# An antibody Fv against the LTD domain of ifd-1

The starting design is an antibody Fv modelled on the LTD domain of ifd-1, an intermediate filament protein from Caenorhabditis elegans.

Target: NTQQFRSYGKGDVKIIEHKDESIVIENSNSYKSKDLSNWKINHYVNGALTGTFILPVATHIHPHEKISIHSLKSPNLMDDIVATQIYSFDFSKNTKTVLLDDVDDEVGWYAHVSYSH

Starting design: VH: QVQLVESGGGVVRPGRSLRLSCAASGFTFRVLGSNWVRQAPGKGLEWVAYILYSDNRKYYRDSVKGRFTISRDDSKNTLYLQMNSLRTEDTAVYYCARRVRSVSDGGVIAQEDVVWGLGTTVTVSS VL: DIVMTQSPLSLSVTPGEPASISCRSSQSDDDDDGTLYLDWYLQKPGHSPQLLIYLISNRASGVPDRFSGSGSGTEYTLKISRVEAEDVGVYYCMQEYDGPHTFGQGTKLEIK

Predicted structure:
Amino acid sequence: NTQQFRSYGKGDVKIIEHKDESIVIENSNSYKSKDLSNWKINHYVNGALTGTFILPVATHIHPHEKISIHSLKSPNLMDDIVATQIYSFDFSKNTKTVLLDDVDDEVGWYAHVSYSH
Amino acid sequence: QVQLVESGGGVVRPGRSLRLSCAASGFTFRVLGSNWVRQAPGKGLEWVAYILYSDNRKYYRDSVKGRFTISRDDSKNTLYLQMNSLRTEDTAVYYCARRVRSVSDGGVIAQEDVVWGLGTTVTVSS
Amino acid sequence: DIVMTQSPLSLSVTPGEPASISCRSSQSDDDDDGTLYLDWYLQKPGHSPQLLIYLISNRASGVPDRFSGSGSGTEYTLKISRVEAEDVGVYYCMQEYDGPHTFGQGTKLEIK
Repeated sequence: NTQQFRSYGKGDVKIIEHKDESIVIENSNSYKSKDLSNWKINHYVNGALTGTFILPVATHIHPHEKISIHSLKSPNLMDDIVATQIYSFDFSKNTKTVLLDDVDDEVGWYAHVSYSH
Repeated sequence: QVQLVESGGGVVRPGRSLRLSCAASGFTFRVLGSNWVRQAPGKGLEWVAYILYSDNRKYYRDSVKGRFTISRDDSKNTLYLQMNSLRTEDTAVYYCARRVRSVSDGGVIAQEDVVWGLGTTVTVSS
Repeated sequence: DIVMTQSPLSLSVTPGEPASISCRSSQSDDDDDGTLYLDWYLQKPGHSPQLLIYLISNRASGVPDRFSGSGSGTEYTLKISRVEAEDVGVYYCMQEYDGPHTFGQGTKLEIK
């Protein structure tokens, strides 16, 4: 069995990490903040949508800031955000987490793929 | 309301060192980053140093690069400024300022704030 | 470094009248999909600074709605719709750039 991580992103705001029960979003811009109000995270397990989380109004991501978003299964209250509509970011399965902007255009995604042959 | 308290200021001769501390109590907000800001007598605010909490990036104003070091100890919830090779132009009240964000819990509006300490005075004179 | 230039540096206002303070940055945010991180602070006499506005236009908690911020590009403005005696102090804009952060020179507001 083989496992791989794949990702895609356009622009300065991307999912950069899928770790434990969290994802990490980064703004790579050196001096401009981005308004993430009503941006969305869709989580898929084996191709099926399992949850959608909508980022709160007035959420901003500042230059070089990393925002950690945790699932309900293992919340970390010291992190920025708990995704109350996503029970688990389960690494043991084929998963894809998609970041959408406030008009539902895809900004990027991060996928964990387990190959069985 | 949570307060930041600076300590470690004093009167020293040029060329000496001081270490400033900024301790926080009762904090429940996520910290985005912390600044040291100084104000010379009768003057405006002057940024000194910054540490970004997400990846520990550190930035310094040019006049203190190589002499001052910002650091943090998360186990003590304390920010530090190590000041070496002090000069008379470093004389000021030093404030710590902590940028925080309220923790979102499922669609609650995220709010930012900057919490300032009360200041500690550093005087560098012969 | 981004230089922040405030005007006016001193302002004397009749109570109940509006006030406006501008802040010009040496760096433009033209044709971008983000915003310059710009704050406004008030330092009342004898006190530590306090945040009024963060990220151009967001009022900090407890700040009265007579305070508003706006701007883009190189020009940013703090407005007070009706000045009150408690508004006396020195106002600073500040930007947080990837490198050095910078304050404007300050604007002293006094009651006439």

Binder residues carry H: (heavy) or L: (light), target residues have no prefix, and numbering is sequential along each chain. The heavy chain lies against H60, H62, the H64–K66 strand segment and D80, while the light chain covers the S30–K34 loop and shares the histidines.

All structures and outcomes here are predictions, and real binding may differ. Each mutant is made from, and compared with, the working design, the best so far.

## The H64–K66 strand and its surroundings

H:R57 rests on H64, and H:V108 grazes P56. What do H:R57→T and H:V108→Y do?

Result: The mutant underperforms badly in silico and is dropped. The model cannot place it reliably, so contacts offer no explanation.

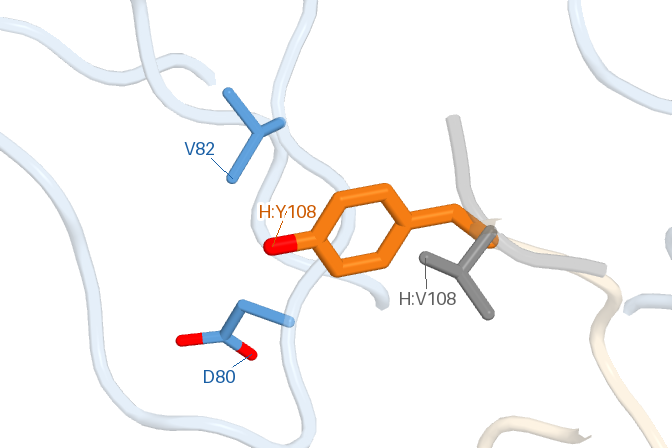
H:V108→Y near D80 and V82, with the old binder overlaid on the new pose (old side chain gray, new orange, target blue). Only one of the repeated predictions is pictured each time, with dashes for its possible hydrogen bonds; the text follows the consensus of the predictions, so the two can differ.

H:R30 forms salt bridges with E65 and D80, while H:S54 hydrogen-bonds to the H64 backbone. How do H:R30→K and H:S54→R fare?

Result: Predicted binding hardly changes, and neither is kept. Both new residues pair with D80, and H:R54 hydrogen-bonds to S68, perhaps offsetting the lost E65 bridge.

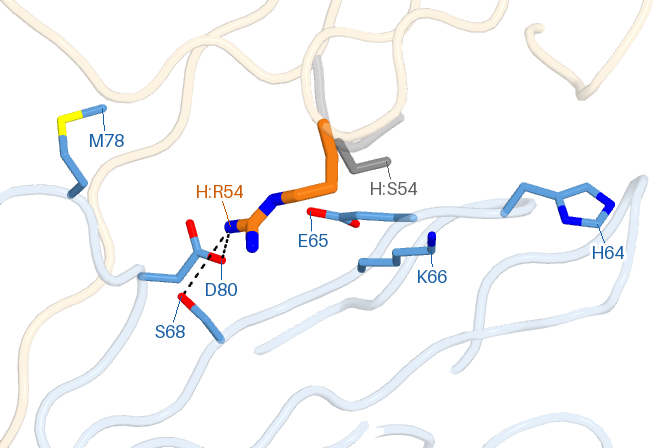
H:S54→R beside K66, S68 and D80.

H:V108 skims P56, and L:Y37 leans on H62. What follows from H:V108→I with L:Y37→H?

Result: By the model, this mutant is probably less likely to bind, and it is set aside. Isoleucine meets P56 and histidine retains H62, but the L:D33–K34 salt bridge disappears, a possible cost.

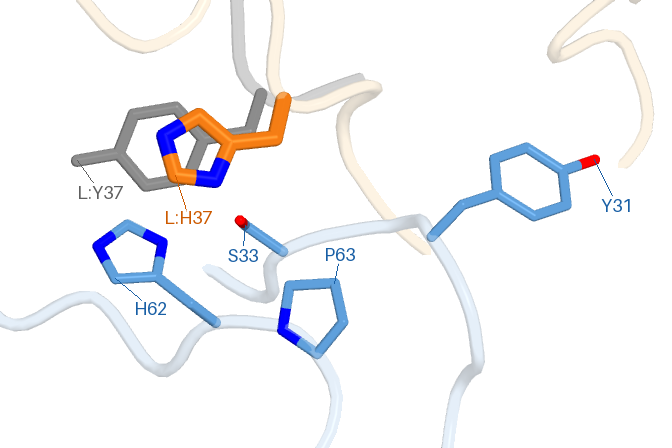
L:Y37→H beside H62 and P63.

H:R57 contacts H64, while H:G107 only brushes P56. What about H:R57→Q with H:G107→H?

Result: The pair is roughly neutral in silico and is not retained. Glutamine scarcely reaches H64, while histidine settles against V82, possibly an even trade.

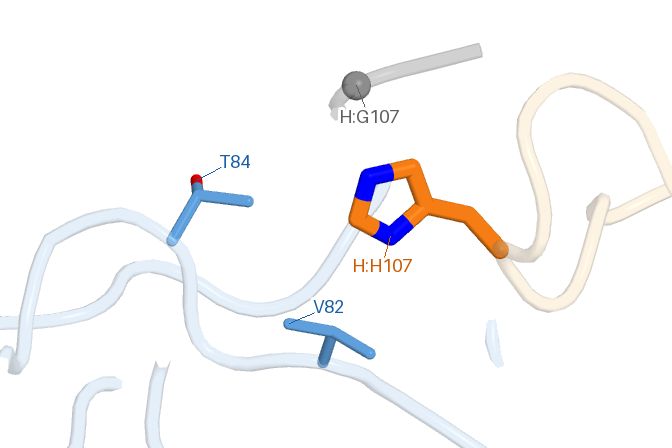
H:G107→H overlaid near V82 and T84.

## The heavy-chain loops

H:F29 has no lasting target contact, and H:V108 lies at the edge of P56. How do H:F29→Y and H:V108→R compare?

Result: This mutant is far more likely to bind, by the model, and becomes the working design. H:R108 forms a backbone-to-backbone hydrogen bond with V57, while H:Y29 still has no steady partner. Better seating of CDR-H3 is plausible, but neither mutation is tested alone.

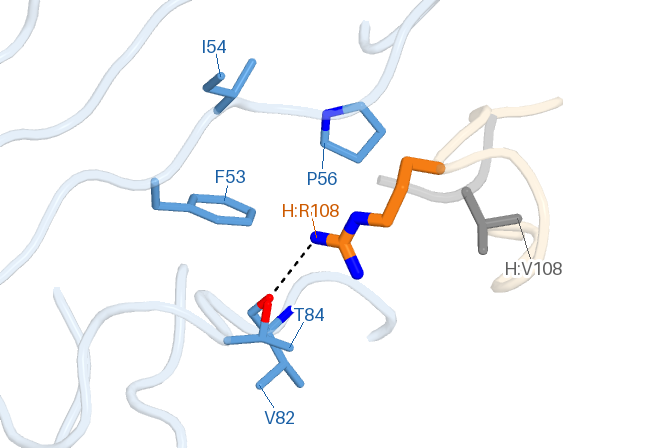
H:V108→R near F53, I54 and P56.

H:R101 pairs with E65 and touches I67; H:A110 bonds to the V57 backbone and touches T59. What happens with H:R101→V and H:A110→L?

Result: They are expected to hurt greatly and are discarded. Leucine keeps alanine's contacts and adds P56, but valine merely grazes D79. Lost charge pairing or crowding by leucine may contribute.

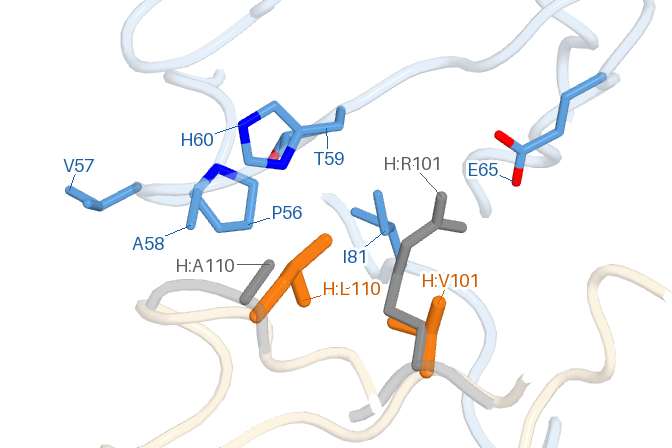
H:A110→L and H:R101→V among P56, V57, T59 and E65.

H:R101 bridges to E65, and L:T35 shares a backbone hydrogen bond with S33. What do H:R101→S and L:T35→D bring?

Result: The mutant underperforms in silico and is dropped. Aspartate preserves the backbone bond, but serine has no stable contact, suggesting that too little replaces the arginine's contribution here.

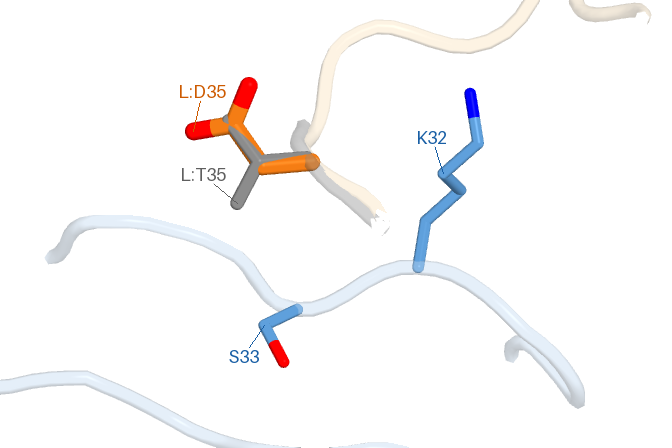
L:T35→D beside K32 and S33.

H:R30 now only skims D79 and D80, while H:R57 hydrogen-bonds to H64. How do H:R30→I and H:R57→H perform?

Result: Binding is less likely, by the model, so neither stays. Isoleucine lies against M78–D80, but the shorter histidine loses H64 and L:D33 loses K34, which together may outweigh that gain.

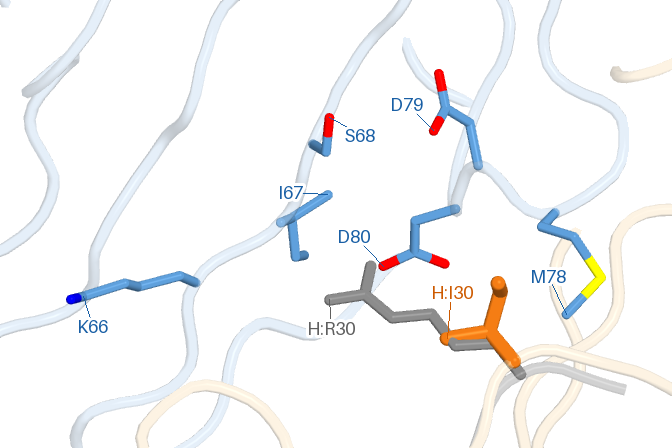
H:R30→I near M78, D79 and D80.

## Around the S30–K34 loop

H:V103 touches P56, and L:D98 hydrogen-bonds to both S30 and H64. What comes of H:V103→A with L:D98→E?

Result: The pair is expected to hurt and is left behind. Alanine loses P56, and glutamate exchanges the hydrogen bonds for contact with Y31. Its extra methylene may spoil the fit despite the unchanged charge.

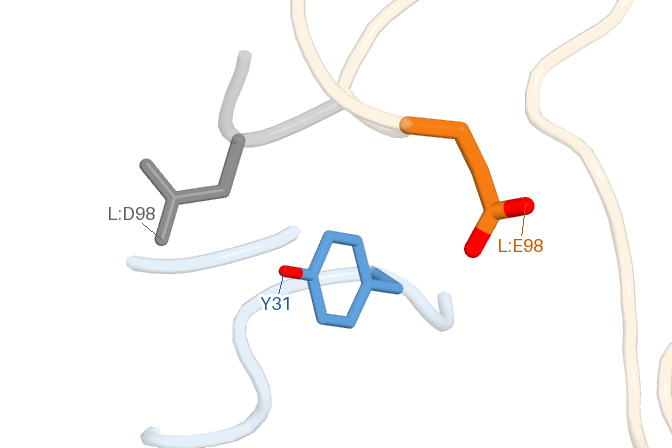
L:D98→E overlaid near Y31.

L:D29 currently has no steady partner, and L:G34 brushes K32 and S33. Do L:D29→E and L:G34→Y change the prediction?

Result: Very little, so the working design stands. Glutamate remains unengaged. Tyrosine covers Y31 and K32, but neighbouring bonds to S33 and K34 vanish, perhaps cancelling the benefit.

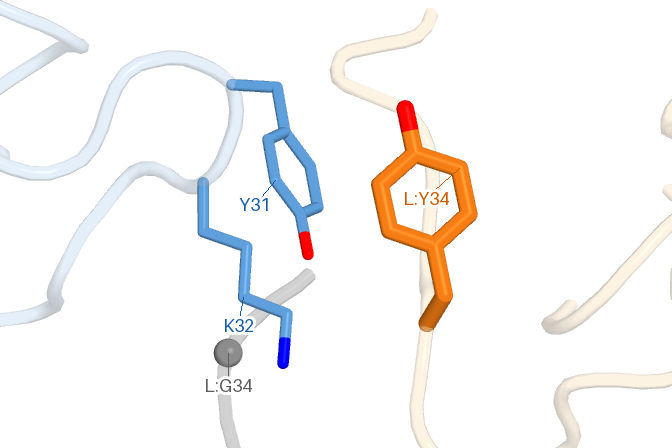
L:G34→Y overlaid near Y31 and K32.

The L:D31 backbone hydrogen-bonds to K32, which L:G34 barely reaches. What about L:D31→Q with L:G34→Q?

Result: The mutant is about as likely to bind, by the model, and is not kept. L:Q31 lets go of K32 as L:Q34 meets it, apparently exchanging one contact for another.

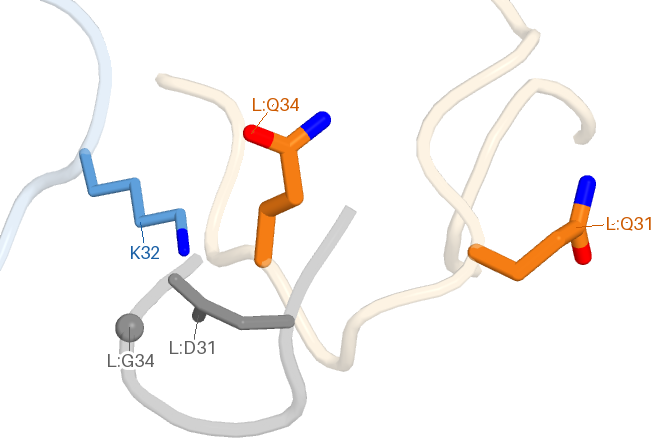
L:G34→Q and L:D31→Q overlaid near K32.

## The face from F53 to K66

H:D55 rests on K66, and H:R108 bonds to V57 through the backbone. How do H:D55→Y and H:R108→I fare?

Result: They are expected to hurt severely and are dropped. No dependable pose emerges, leaving the cause unresolved.

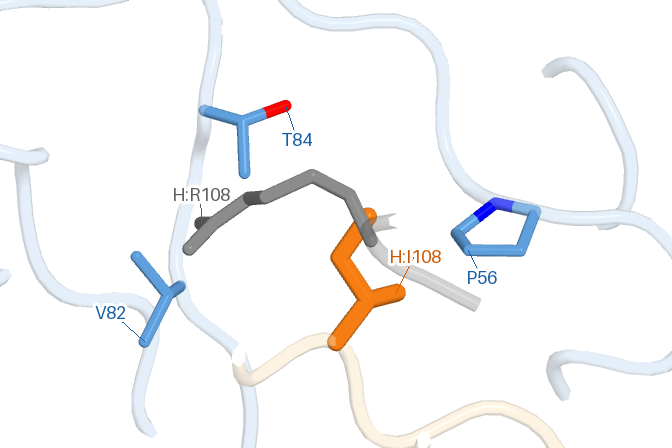
H:R108→I overlaid near P56, V82 and T84.

H:G107 has no persistent contact, and L:Y37 lies against H62. What follows from H:G107→R and L:Y37→V?

Result: The mutant outperforms the working design in silico and replaces it. Valine touches H62 and P63, H:L32 and H:R99 also reach H62, and H:R107 has no steady partner. The compact valine may let the loops close around H62, though its effect is not isolated.

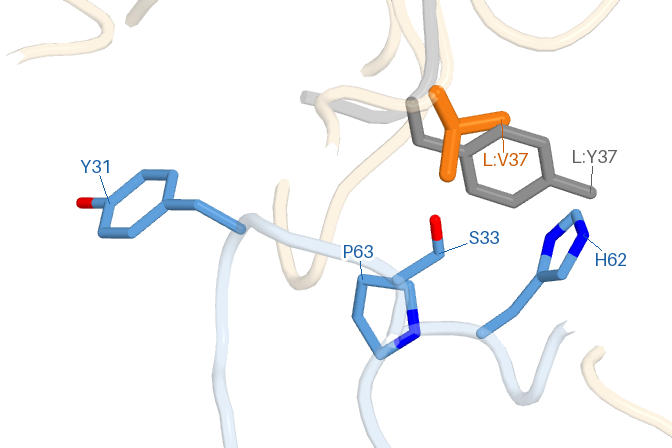
L:Y37→V beside H62 and P63.

H:R108 now touches F53 and P56 besides bonding to V57, and L:E96 grazes Y31. What do H:R108→F and L:E96→V do?

Result: By the model, binding becomes less likely, and both are discarded. Phenylalanine meets P56, T59 and I81 without the V57 bond, while valine still only grazes Y31. A shifted CDR-H3 may be responsible.

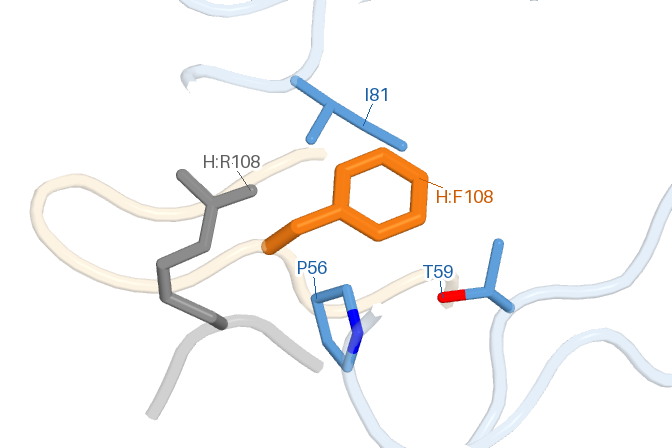
H:R108→F overlaid near P56, T59 and I81.

H:R30 pairs with E65 and D80, and H:R101 engages E65 and the H60 backbone. What happens with H:R30→N and H:R101→L?

Result: This mutant underperforms in silico and is dropped. Asparagine hydrogen-bonds along M78–D80, and leucine finds no lasting contact. Removing both positive partners of E65 is a likely cost.

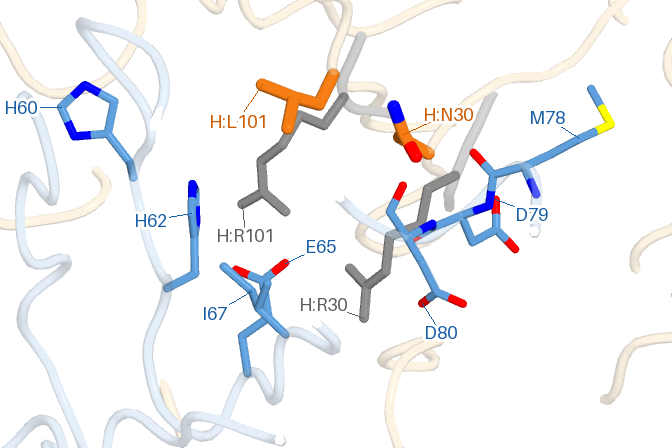
H:R30→N and H:R101→L among H60, E65 and M78–D80.

H:R101 holds E65 and the backbone of H60, a residue L:N58 scarcely touches. How do H:R101→S and L:N58→Y compare?

Result: They are expected to help slightly, and both enter the working design. Serine gives up the arginine's contacts, but tyrosine lies against A58 and H60, and H:D55 pairs with K66. Since the earlier H:S101 mutant underperforms, the ring plausibly supplies the compensation.

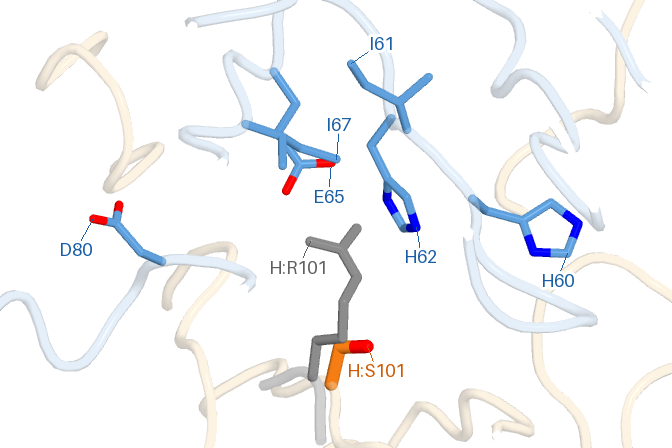
H:R101→S near H60, H62 and E65.

H:R108 bonds to the backbones of I54 and V57, while H:I109 skims P56 and V57. What comes of H:R108→V with H:I109→Q?

Result: The designs are about level in silico, so neither mutation is kept. Valine only brushes P56, but glutamine settles on V57 and A58, possibly making up for the arginine.

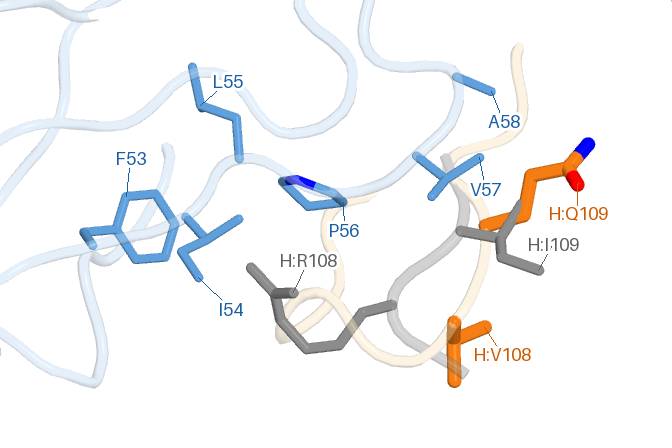
H:R108→V and H:I109→Q along F53–A58.

L:Y58 covers A58 and H60, and L:Y97 rests on Y31. What do L:Y58→N and L:Y97→F bring?

Result: The mutant is less likely to bind, by the model, and is set aside. Phenylalanine keeps Y31, whereas asparagine loses both partners, pointing to the L:Y58 ring as the likelier loss.

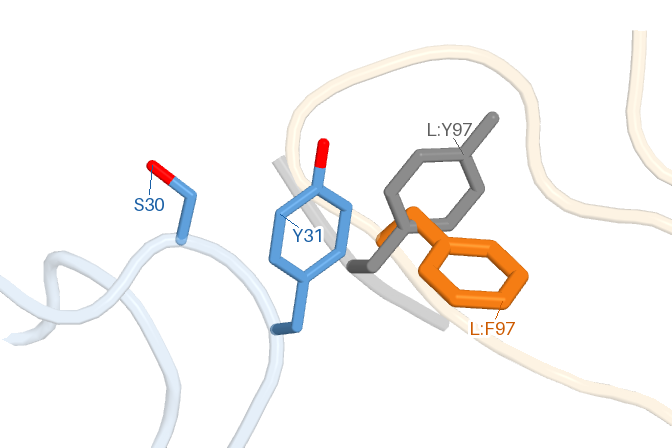
L:Y97→F beside S30 and Y31.

## The whole interface

The best design carries H:F29→Y, H:R101→S, H:G107→R, H:V108→R, L:Y37→V and L:N58→Y. It far outperforms the start in silico, with a confidently predicted interface.

Final design: VH: QVQLVESGGGVVRPGRSLRLSCAASGFTYRVLGSNWVRQAPGKGLEWVAYILYSDNRKYYRDSVKGRFTISRDDSKNTLYLQMNSLRTEDTAVYYCARRVSSVSDGRRIAQEDVVWGLGTTVTVSS VL: DIVMTQSPLSLSVTPGEPASISCRSSQSDDDDDGTLVLDWYLQKPGHSPQLLIYLISYRASGVPDRFSGSGSGTEYTLKISRVEAEDVGVYYCMQEYDGPHTFGQGTKLEIK

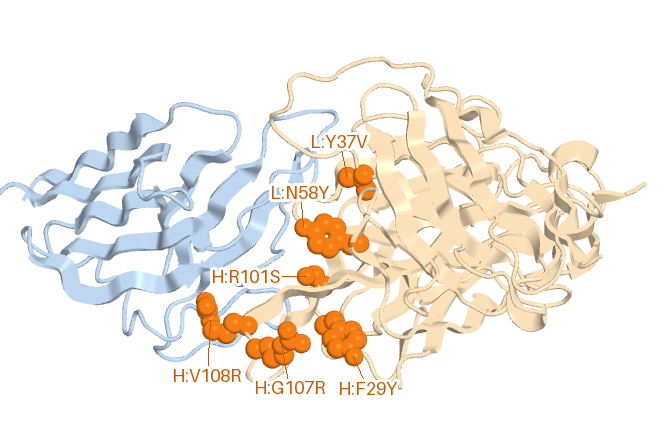
The final complex, with the target pale blue, the binder pale orange and mutated side chains as orange spheres.

The predictions favor a CDR-H3 that pairs with the V57 backbone through H:108 and H:110. Arginine suits H:108, although valine is tolerated alongside H:Q109. They also favor complementary charges, with H:R30 facing E65, H:D55 facing K66 and L:D33 facing K34.

Around the target's histidines, the preferred arrangement has tyrosine at L:58 against H60, compact valine at L:37 and a hydrogen-bonding H:E112 at H62, and short aspartate at L:98 linking S30 to H64. An aromatic ring at L:97 covers Y31.

Because mutations come in pairs, the cautions are tentative. The predictions argue against isoleucine or aromatics at H:108, lengthening L:D98, and removing H:R101 without a compensating contact such as that of L:Y58.